Our target was the cell filamentation protein Fic from Corynebacterium, possibly a single domain of it. The site was a largely hydrophobic surface formed by helices near the two ends of the chain, and the binder was a nanobody.

The target sequence: MGFPSLSGEQLLIIADVFCAEYDVDVADFSALYAAASVTRAQFSGIRVHTPDTVGPALAATIIKLAPLTDRNAEFSEQVLLVYQAYLELFG

The starting nanobody: EVQLVESGGGLVQPGGSLTLSCAASGFITILFFMAWYRQAPGKKRELVAGINVVGTTKYADSVKGRFTISRDNAKNSVYLQMNSLRAEDTAVYYCAALALNTRRAGFFTYWGQGTLVTVSS

In silico complex, binder last:
């Protein structure tokens, strides 16, 4: 596929910044890395998401997995904005 | 605020080399992604090369094997080594960055004002 994924390390960088700003913590690092893997998700070698669906799917997964101690909805919105900007620059 | 300042542009003969530099300054916590774009007269701005926070690079097909992007996180800087320059590489080169601004919450895209590269005999 012709669009970049977001690694767990990249998502952790965003999370660390968000957590410092909002005075919250990462509660579940595995959930954070699992959420990032949504951007690489494949079924039988075919990527599940398109450039149009991948950002919203990542945001929804963050809300479901709740990797932070609090403010996971706000975190998901920030991640979506960052990832969408990332897609535009790489696209 | 965050500012990107490009340098290193100029006039060079075909087959020559130039190194472009871009330094980011201001209220920066982290530079998530940095890139070089170029725009020739009458054409759309196009991505030349990009590099993300973990060092993964991307290049336009037209520059692969000739251009190399690198970054120095300690200096908040990105560099573009341009070798084997051709007339079609003539353009204004812009630095862009997706960065966290310590004064404002969230990530924003910043652009430099550009530096001109002319490849002419």
């Amino acid at each position: 596929m012709g669009f970049p994924s977001l690694s767990g390390e990249q998502l952790l960088i965003i999370a660390d910044v968000f957590c410092a700003e909002y005075d919250v913590d990462v509660a579940d690092f595995s959930a954070l890395y699992a959420a990032a893997s949504v951007t690489r998700a494949q079924f039988s070698g075919i990527r599940v998401h398109t450039p149009d669906t991948v950002g919203p799917a990542l945001a929804a997964t963050i809300i479901k997995l709740a990797p932070l101690t609090d403010r996971n909805a706000e975190f998901s919105e920030q991640v979506l904005l960052v990832y969408q900007a990332y897609l535009e620059l790489f696209g | 605020e965050v500012q990107l300042v490009e340098s290193g542009g100029g006039l060079v003969q075909p087959g020559g080399s130039l190194t472009l530099s871009c330094a980011a300054s201001g209220f920066i916590t982290i530079l998530f992604f940095m890139a070089w774009y170029r725009q020739a007269p009458g054409k759309k701005r196009e991505l030349v090369a990009g590099i993300n926070v973990v060092g993964t690079t991307k290049y336009a097909d037209s520059v692969k094997g000739r251009f190399t992007i690198s970054r120095d996180n300690a200096k908040n800087s990105v560099y573009l080594q341009m070798n084997s320059l051709r007339a079609e590489d003539t353009a204004v080169y812009y630095c862009a960055a997706l960065a966290l601004n310590t004064r404002r919450a969230g990530f924003f895209t910043y652009w430099g004002q550009g530096t001109l590269v002319t490849v002419s005999s």

Numbering runs sequentially along each chain, with no antibody scheme. Every structure and every change in binding here came from a computer prediction, and none was measured.

At the start, the binder's F32 lay among the target's L6, Q10, I14, V82 and Y86, while its neighbour F33 covered the target's Y86, L89 and F90. The binder's N52 hydrogen-bonded to target Y86, and its Y37 and K58 to the backbone of target L89 and F90. Each round mutated the best design so far, which we'll call the template.

## Round 1: F33G and L98F

We began with F33G in CDR1 and L98F in CDR3, and predicted affinity fell. The old side chains had together covered the target's A85, Y86, L89 and F90, and the variant could not be placed reliably. Glycine may have left a hole, or the new ring may have crowded the helix; the pair didn't tell us which.

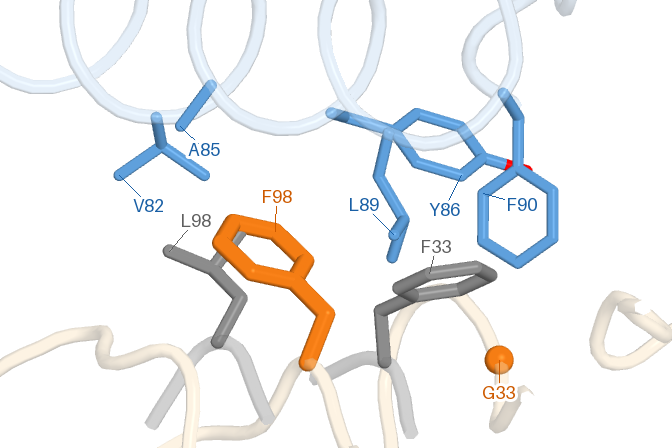
L98F and F33G near target V82, A85, Y86, L89 and F90, with old side chains gray, new ones orange and target residues blue. The close-ups each come from a single predicted structure, whose polar contacts are dashed; the text follows the consensus of the predictions, so the two can differ.

## Round 2: F33M

F33M alone left predicted affinity about level, so the template stayed. Methionine touched the same target residues as phenylalanine, Y86, L89 and F90, though the binder's L98 slipped off Y86. An aromatic ring was apparently dispensable here.

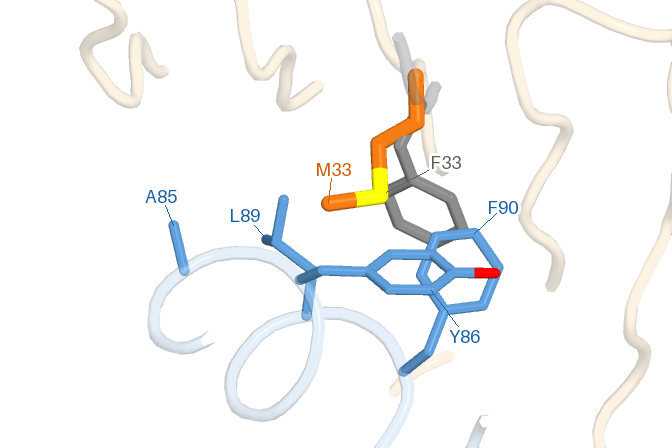
F33M beside target A85, Y86, L89 and F90.

## Round 3: T102S and F107H

Two CDR3 mutations, T102S and F107H, brought a large predicted gain, and both entered the template. Serine reached the target's E21, where threonine had held no steady contact. Histidine gave up the phenylalanine's contacts with target I14 and V82, but look at its neighbours: the binder's L100 now met target V82, and its F108 met L81 and V82. Giving up one hydrophobic contact seems to have let the loop settle better.

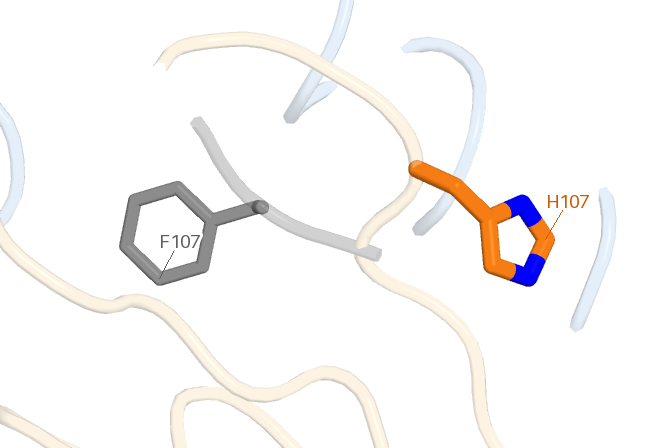
F107H, with the old binder laid onto the new pose and no target residue near enough to draw.

## Round 4: V54I

With V54I in CDR2, predicted affinity rose, and the mutation was kept. Valine had rested against the target's E9, whereas isoleucine lay against Q10. Its extra carbon may have allowed a snugger fit at the start of that helix.

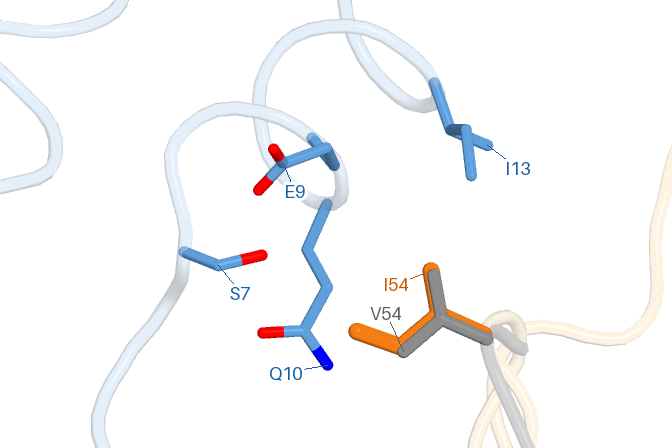
V54I near target S7, E9, Q10 and I13.

## Round 5: H107F

H107F restored the original CDR3 phenylalanine, and predicted affinity fell sharply. Histidine had no steady partner on the target, and the variant had no dependable pose, so contacts could not explain the loss. But with S102 still present, this round showed that position 107 mattered in its own right.

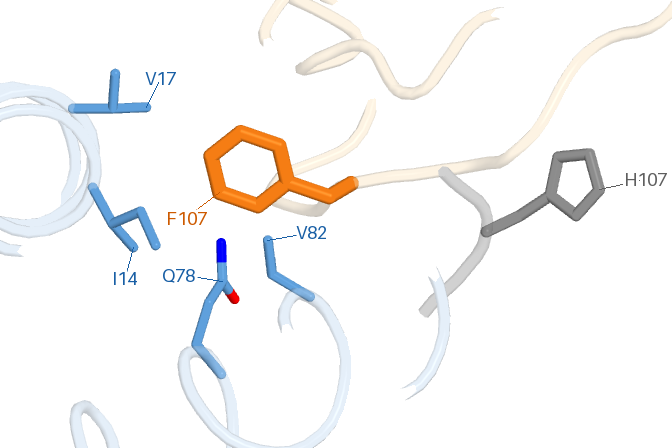
H107F laid onto the earlier design's pose, near target I14, V17, Q78 and V82.

## Round 6: F33V

Back in CDR1, F33V gave a predicted gain and joined the template. Valine held on to target Y86 and F90 but let go of L89. Around it, the binder's F32 reached target I13, its N52 met F90, and its Y37 added a hydrogen bond to the backbone of E88. A smaller side chain probably let the surrounding surfaces draw closer.

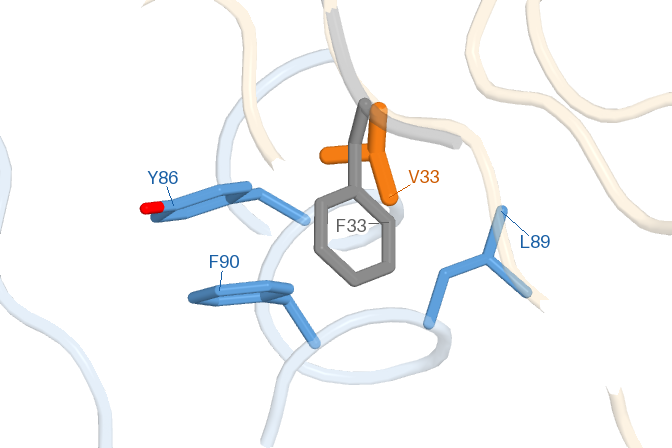
F33V beside target Y86, L89 and F90.

## Round 7: G106Y

G106Y in CDR3 made little difference to predicted affinity and was not kept. Glycine had only grazed the target's L81. Tyrosine, for all its size, found no lasting partner, and the binder's L98 lost touch with target V82.

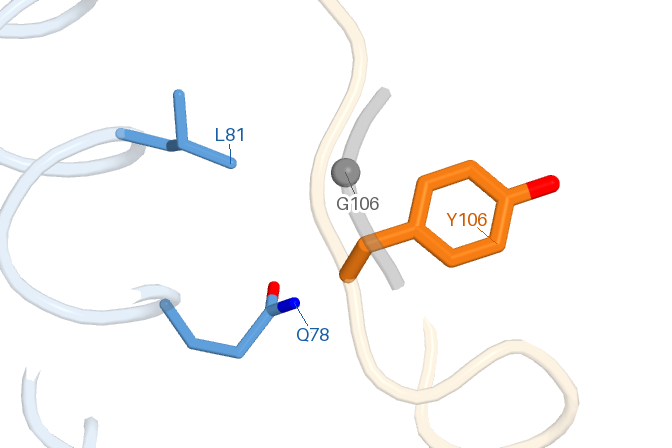
G106Y near target Q78 and L81.

## Round 8: F32H and T109L

Pairing F32H in CDR1 with T109L in CDR3 produced a large predicted loss. F32 had nestled among target L6, Q10, I13, I14 and Y86, while T109 touched target L89. No trustworthy pose emerged. Polar histidine would plausibly suit that greasy pocket poorly, but the leucine may have shared the blame.

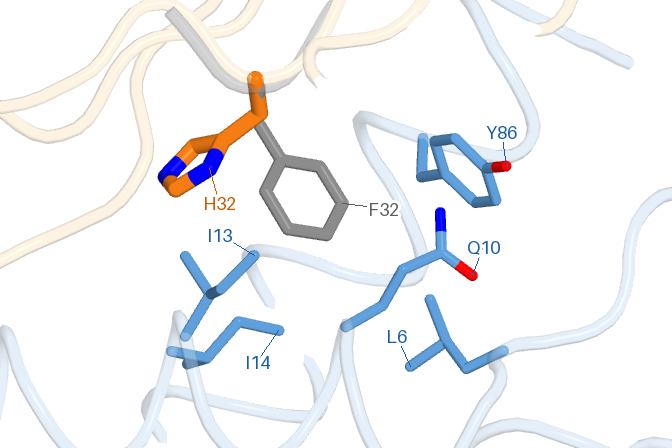
F32H laid onto the earlier design's pose, among target L6, Q10, I13, I14 and Y86.

## Round 9: H107F

H107F came up again, now on the template carrying V33, and predicted affinity decreased steeply. This time we had a pose to read. Unlike histidine, phenylalanine engaged the target, at V17 and V82. Meanwhile the binder's T29, A96 and L98 lost target V17, L89 and V82, respectively. The ring seemed to compete with the binder's other residues for the same surface.

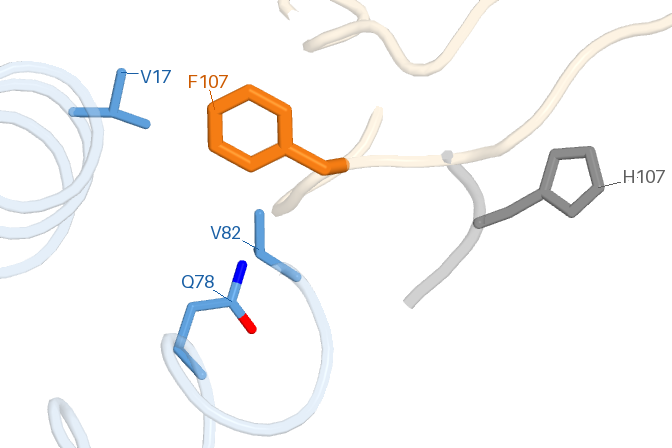
H107F near target V17, Q78 and V82, with the old binder laid onto the new pose.

## Round 10: R104G

After R104G in CDR3, predicted affinity held steady, and the template kept its arginine. Neither residue made sustained contact with the target, which suggested that the long, charged side chain contributed little to the interface.

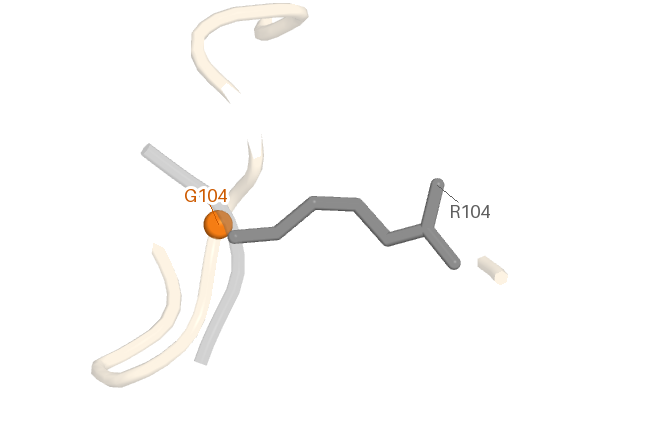
R104G, with no target residue close enough to draw.

## Round 11: V33A

V33A trimmed CDR1 further, with no clear predicted gain or loss, so valine stayed. Alanine kept target Y86 but lost F90. The binder's F32, A35 and N52 gained packing against target V82, L89 and Y86, while its A96, L98 and S102 parted from L89, V82 and E21. These trades apparently cancelled out.

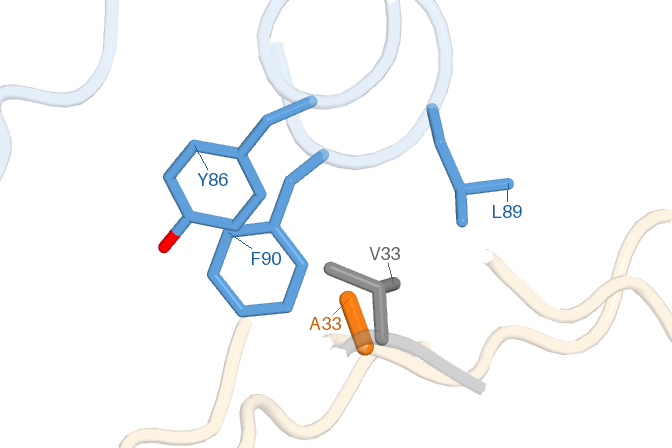
V33A beside target Y86, L89 and F90.

## Round 12: G106E

G106E put a negative charge in CDR3, and predicted affinity scarcely moved, leaving the template as it was. Like tyrosine, glutamate turned glycine's faint brush with target L81 into no steady contact, and the binder's L98 again left target V82. The position looked tolerant.

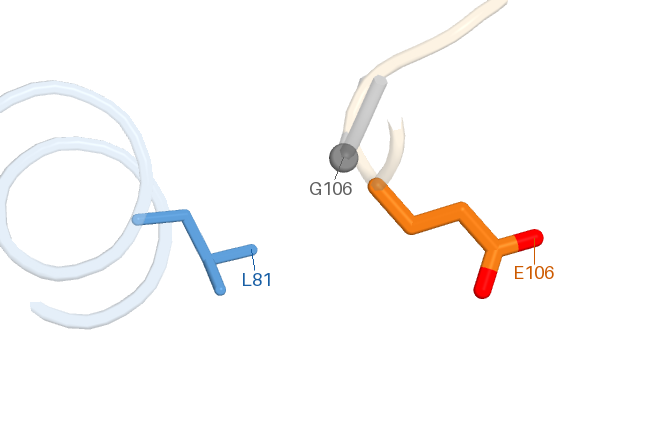
G106E near target L81.

## Round 13: N52H and T57V

In CDR2, N52H came with T57V, and predicted affinity fell a long way. N52 had hydrogen-bonded to target Y86 and leaned on F90, which the binder's T57 only skimmed. The variant's placement was uncertain. Bulkier histidine may have spoiled the hydrogen bond, although neither mutation was tested alone.

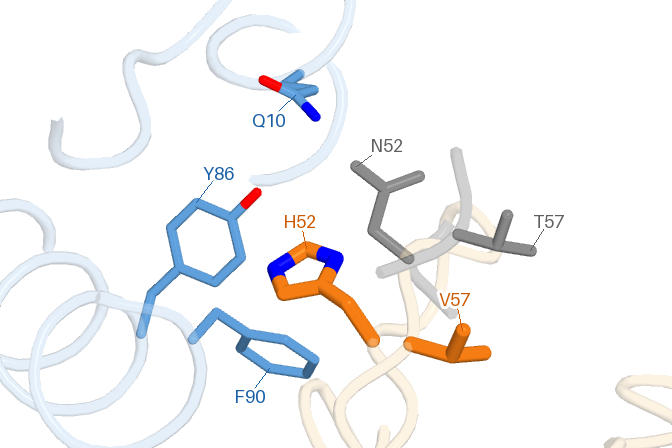
N52H and T57V near target Q10, Y86 and F90.

## Round 14: V53I and F108V

V53I in CDR2 and F108V in CDR3 together gave a large predicted loss. Position 53 moved from target I13 to V17 and V82, and V108 held none of the ring's contacts with target Q78, L81 and V82. The binder's Y37 and K58 also lost their hydrogen bonds to the backbone of target L89 and F90. The whole nanobody appeared to have shifted, and either mutation could have contributed.

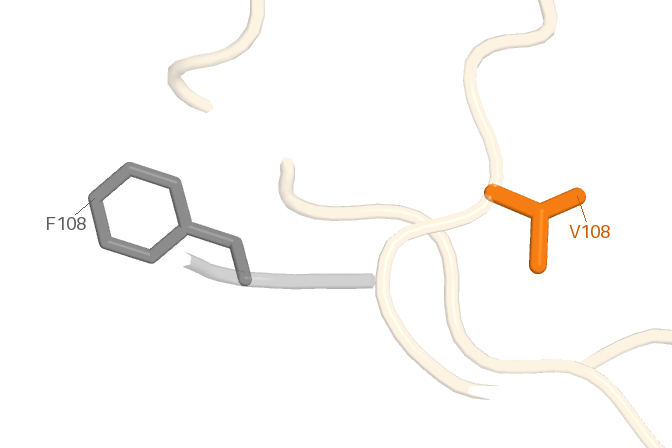
F108V, with the old binder laid onto the new pose and no target residue within drawing range.

## Round 15: F108P

F108P changed that CDR3 position alone, and predicted affinity decreased greatly. There was no reliable pose to inspect. Proline probably could not replace the ring's broad contact with target Q78, L81 and V82, and its rigid backbone may also have bent the loop.

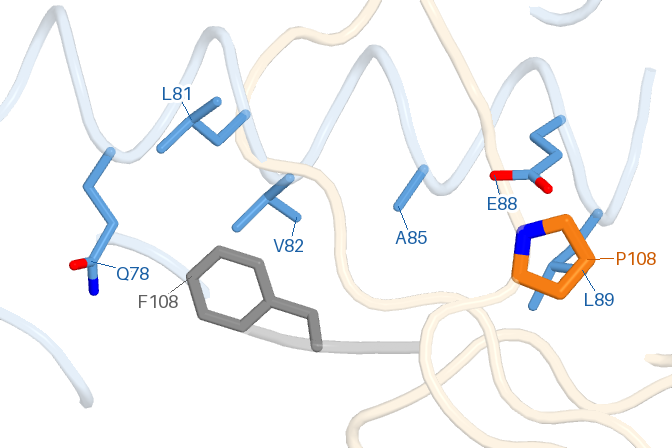
F108P laid onto the earlier design's pose, near target Q78, L81, V82, A85, E88 and L89.

## Round 16: V53L

Next came V53L in CDR2, and with it a large predicted loss. Leucine still touched target I13, as valine had. However, the binder's F32 lost that same residue, and its I54 and A96 lost target Q10 and L89. The longer side chain may have propped the surfaces apart.

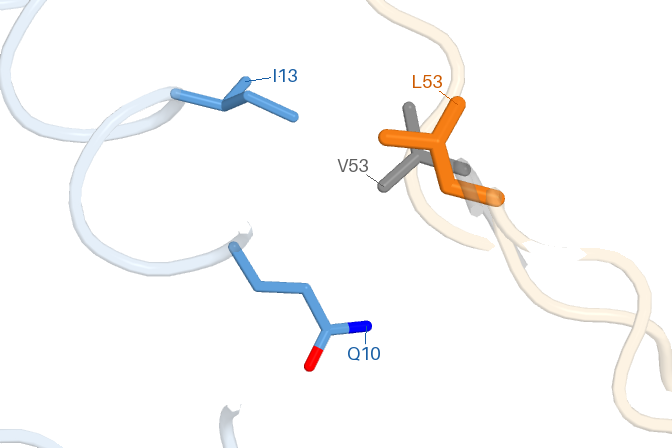
V53L beside target Q10 and I13.

## Round 17: A96L

With A96L, at the base of CDR3, predicted affinity fell heavily. Both residues touched target L89, but the surroundings rearranged. The binder's W111 lost L89, its L98 exchanged target V82 for L89, and its Y37 lost the hydrogen bond to the backbone of target E88. Although the binder's F32 gained target V82, leucine seemed too bulky for this corner.

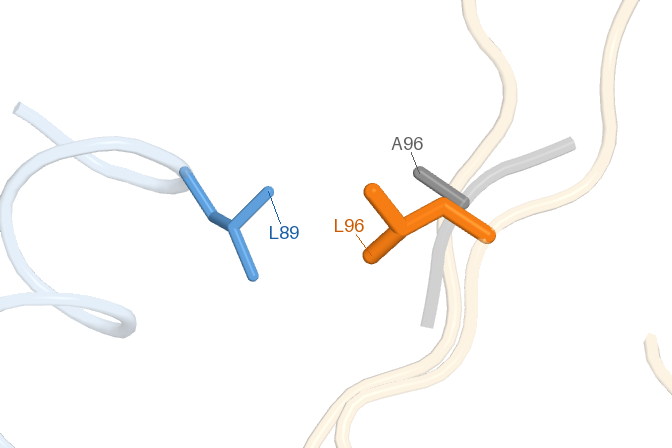
A96L beside target L89.

## Round 18: T56I

T56I in CDR2 left predicted affinity essentially unchanged and was not adopted. Threonine had rested on target F90, which isoleucine only brushed, so the more hydrophobic side chain bought no extra packing.

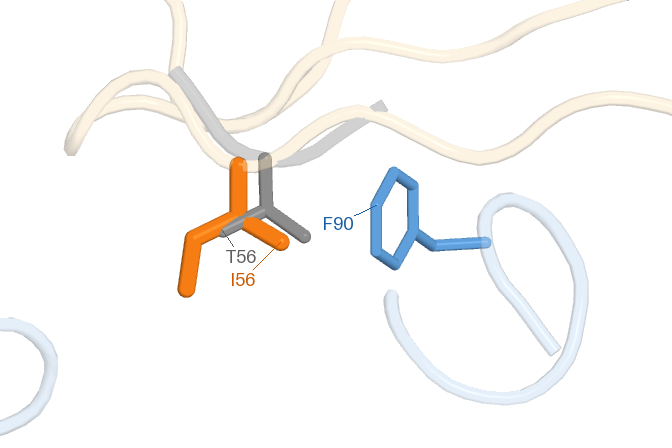
T56I beside target F90.

## The resulting design and its lessons

The best design was the template from round 6. It carried F33V, V54I, T102S and F107H, for a large predicted gain over the start, and its interface was modelled with confidence.

Its sequence: EVQLVESGGGLVQPGGSLTLSCAASGFITILFVMAWYRQAPGKKRELVAGINVIGTTKYADSVKGRFTISRDNAKNSVYLQMNSLRAEDTAVYYCAALALNSRRAGHFTYWGQGTLVTVSS

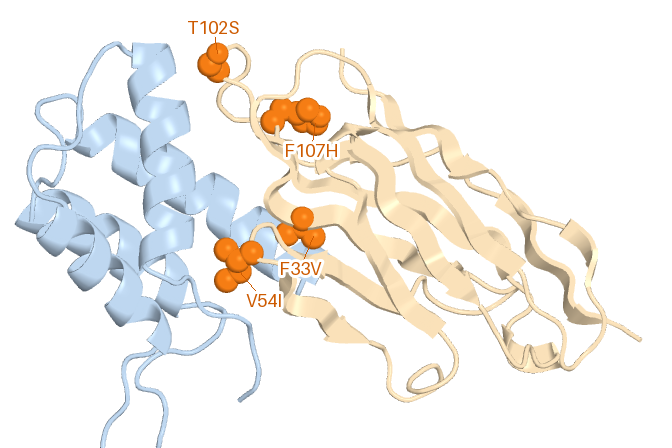
The whole final complex, with the target pale blue, the binder pale orange and side chains that differ from the start as orange spheres.

So what did this target want? The predictions favored hydrophobic cover across both helices. The binder's F32 filled the pocket around target I14 and Y86, its L98 and L100 flanked target V82, and its F108 lay over target Q78, L81 and V82. Hydrogen bonds from the binder's Y37 and K58 held the target's terminal backbone, and its N52 held target Y86. Of these binder residues, only F108 was tested by a single mutation.

Around that core, the predictions favored modest side chains on the binder: valine or alanine at 33, valine at 53 and alanine at 96, with room for isoleucine at 54. They preferred histidine at 107, which arrived with serine at 102, while the changes tried at 56, 104 and 106 offered nothing. They argued against removing the ring at 108, placing leucine at 53 or 96, or restoring phenylalanine at 107. Those leucines and that phenylalanine all touched the target, yet each cost other binder residues their contacts.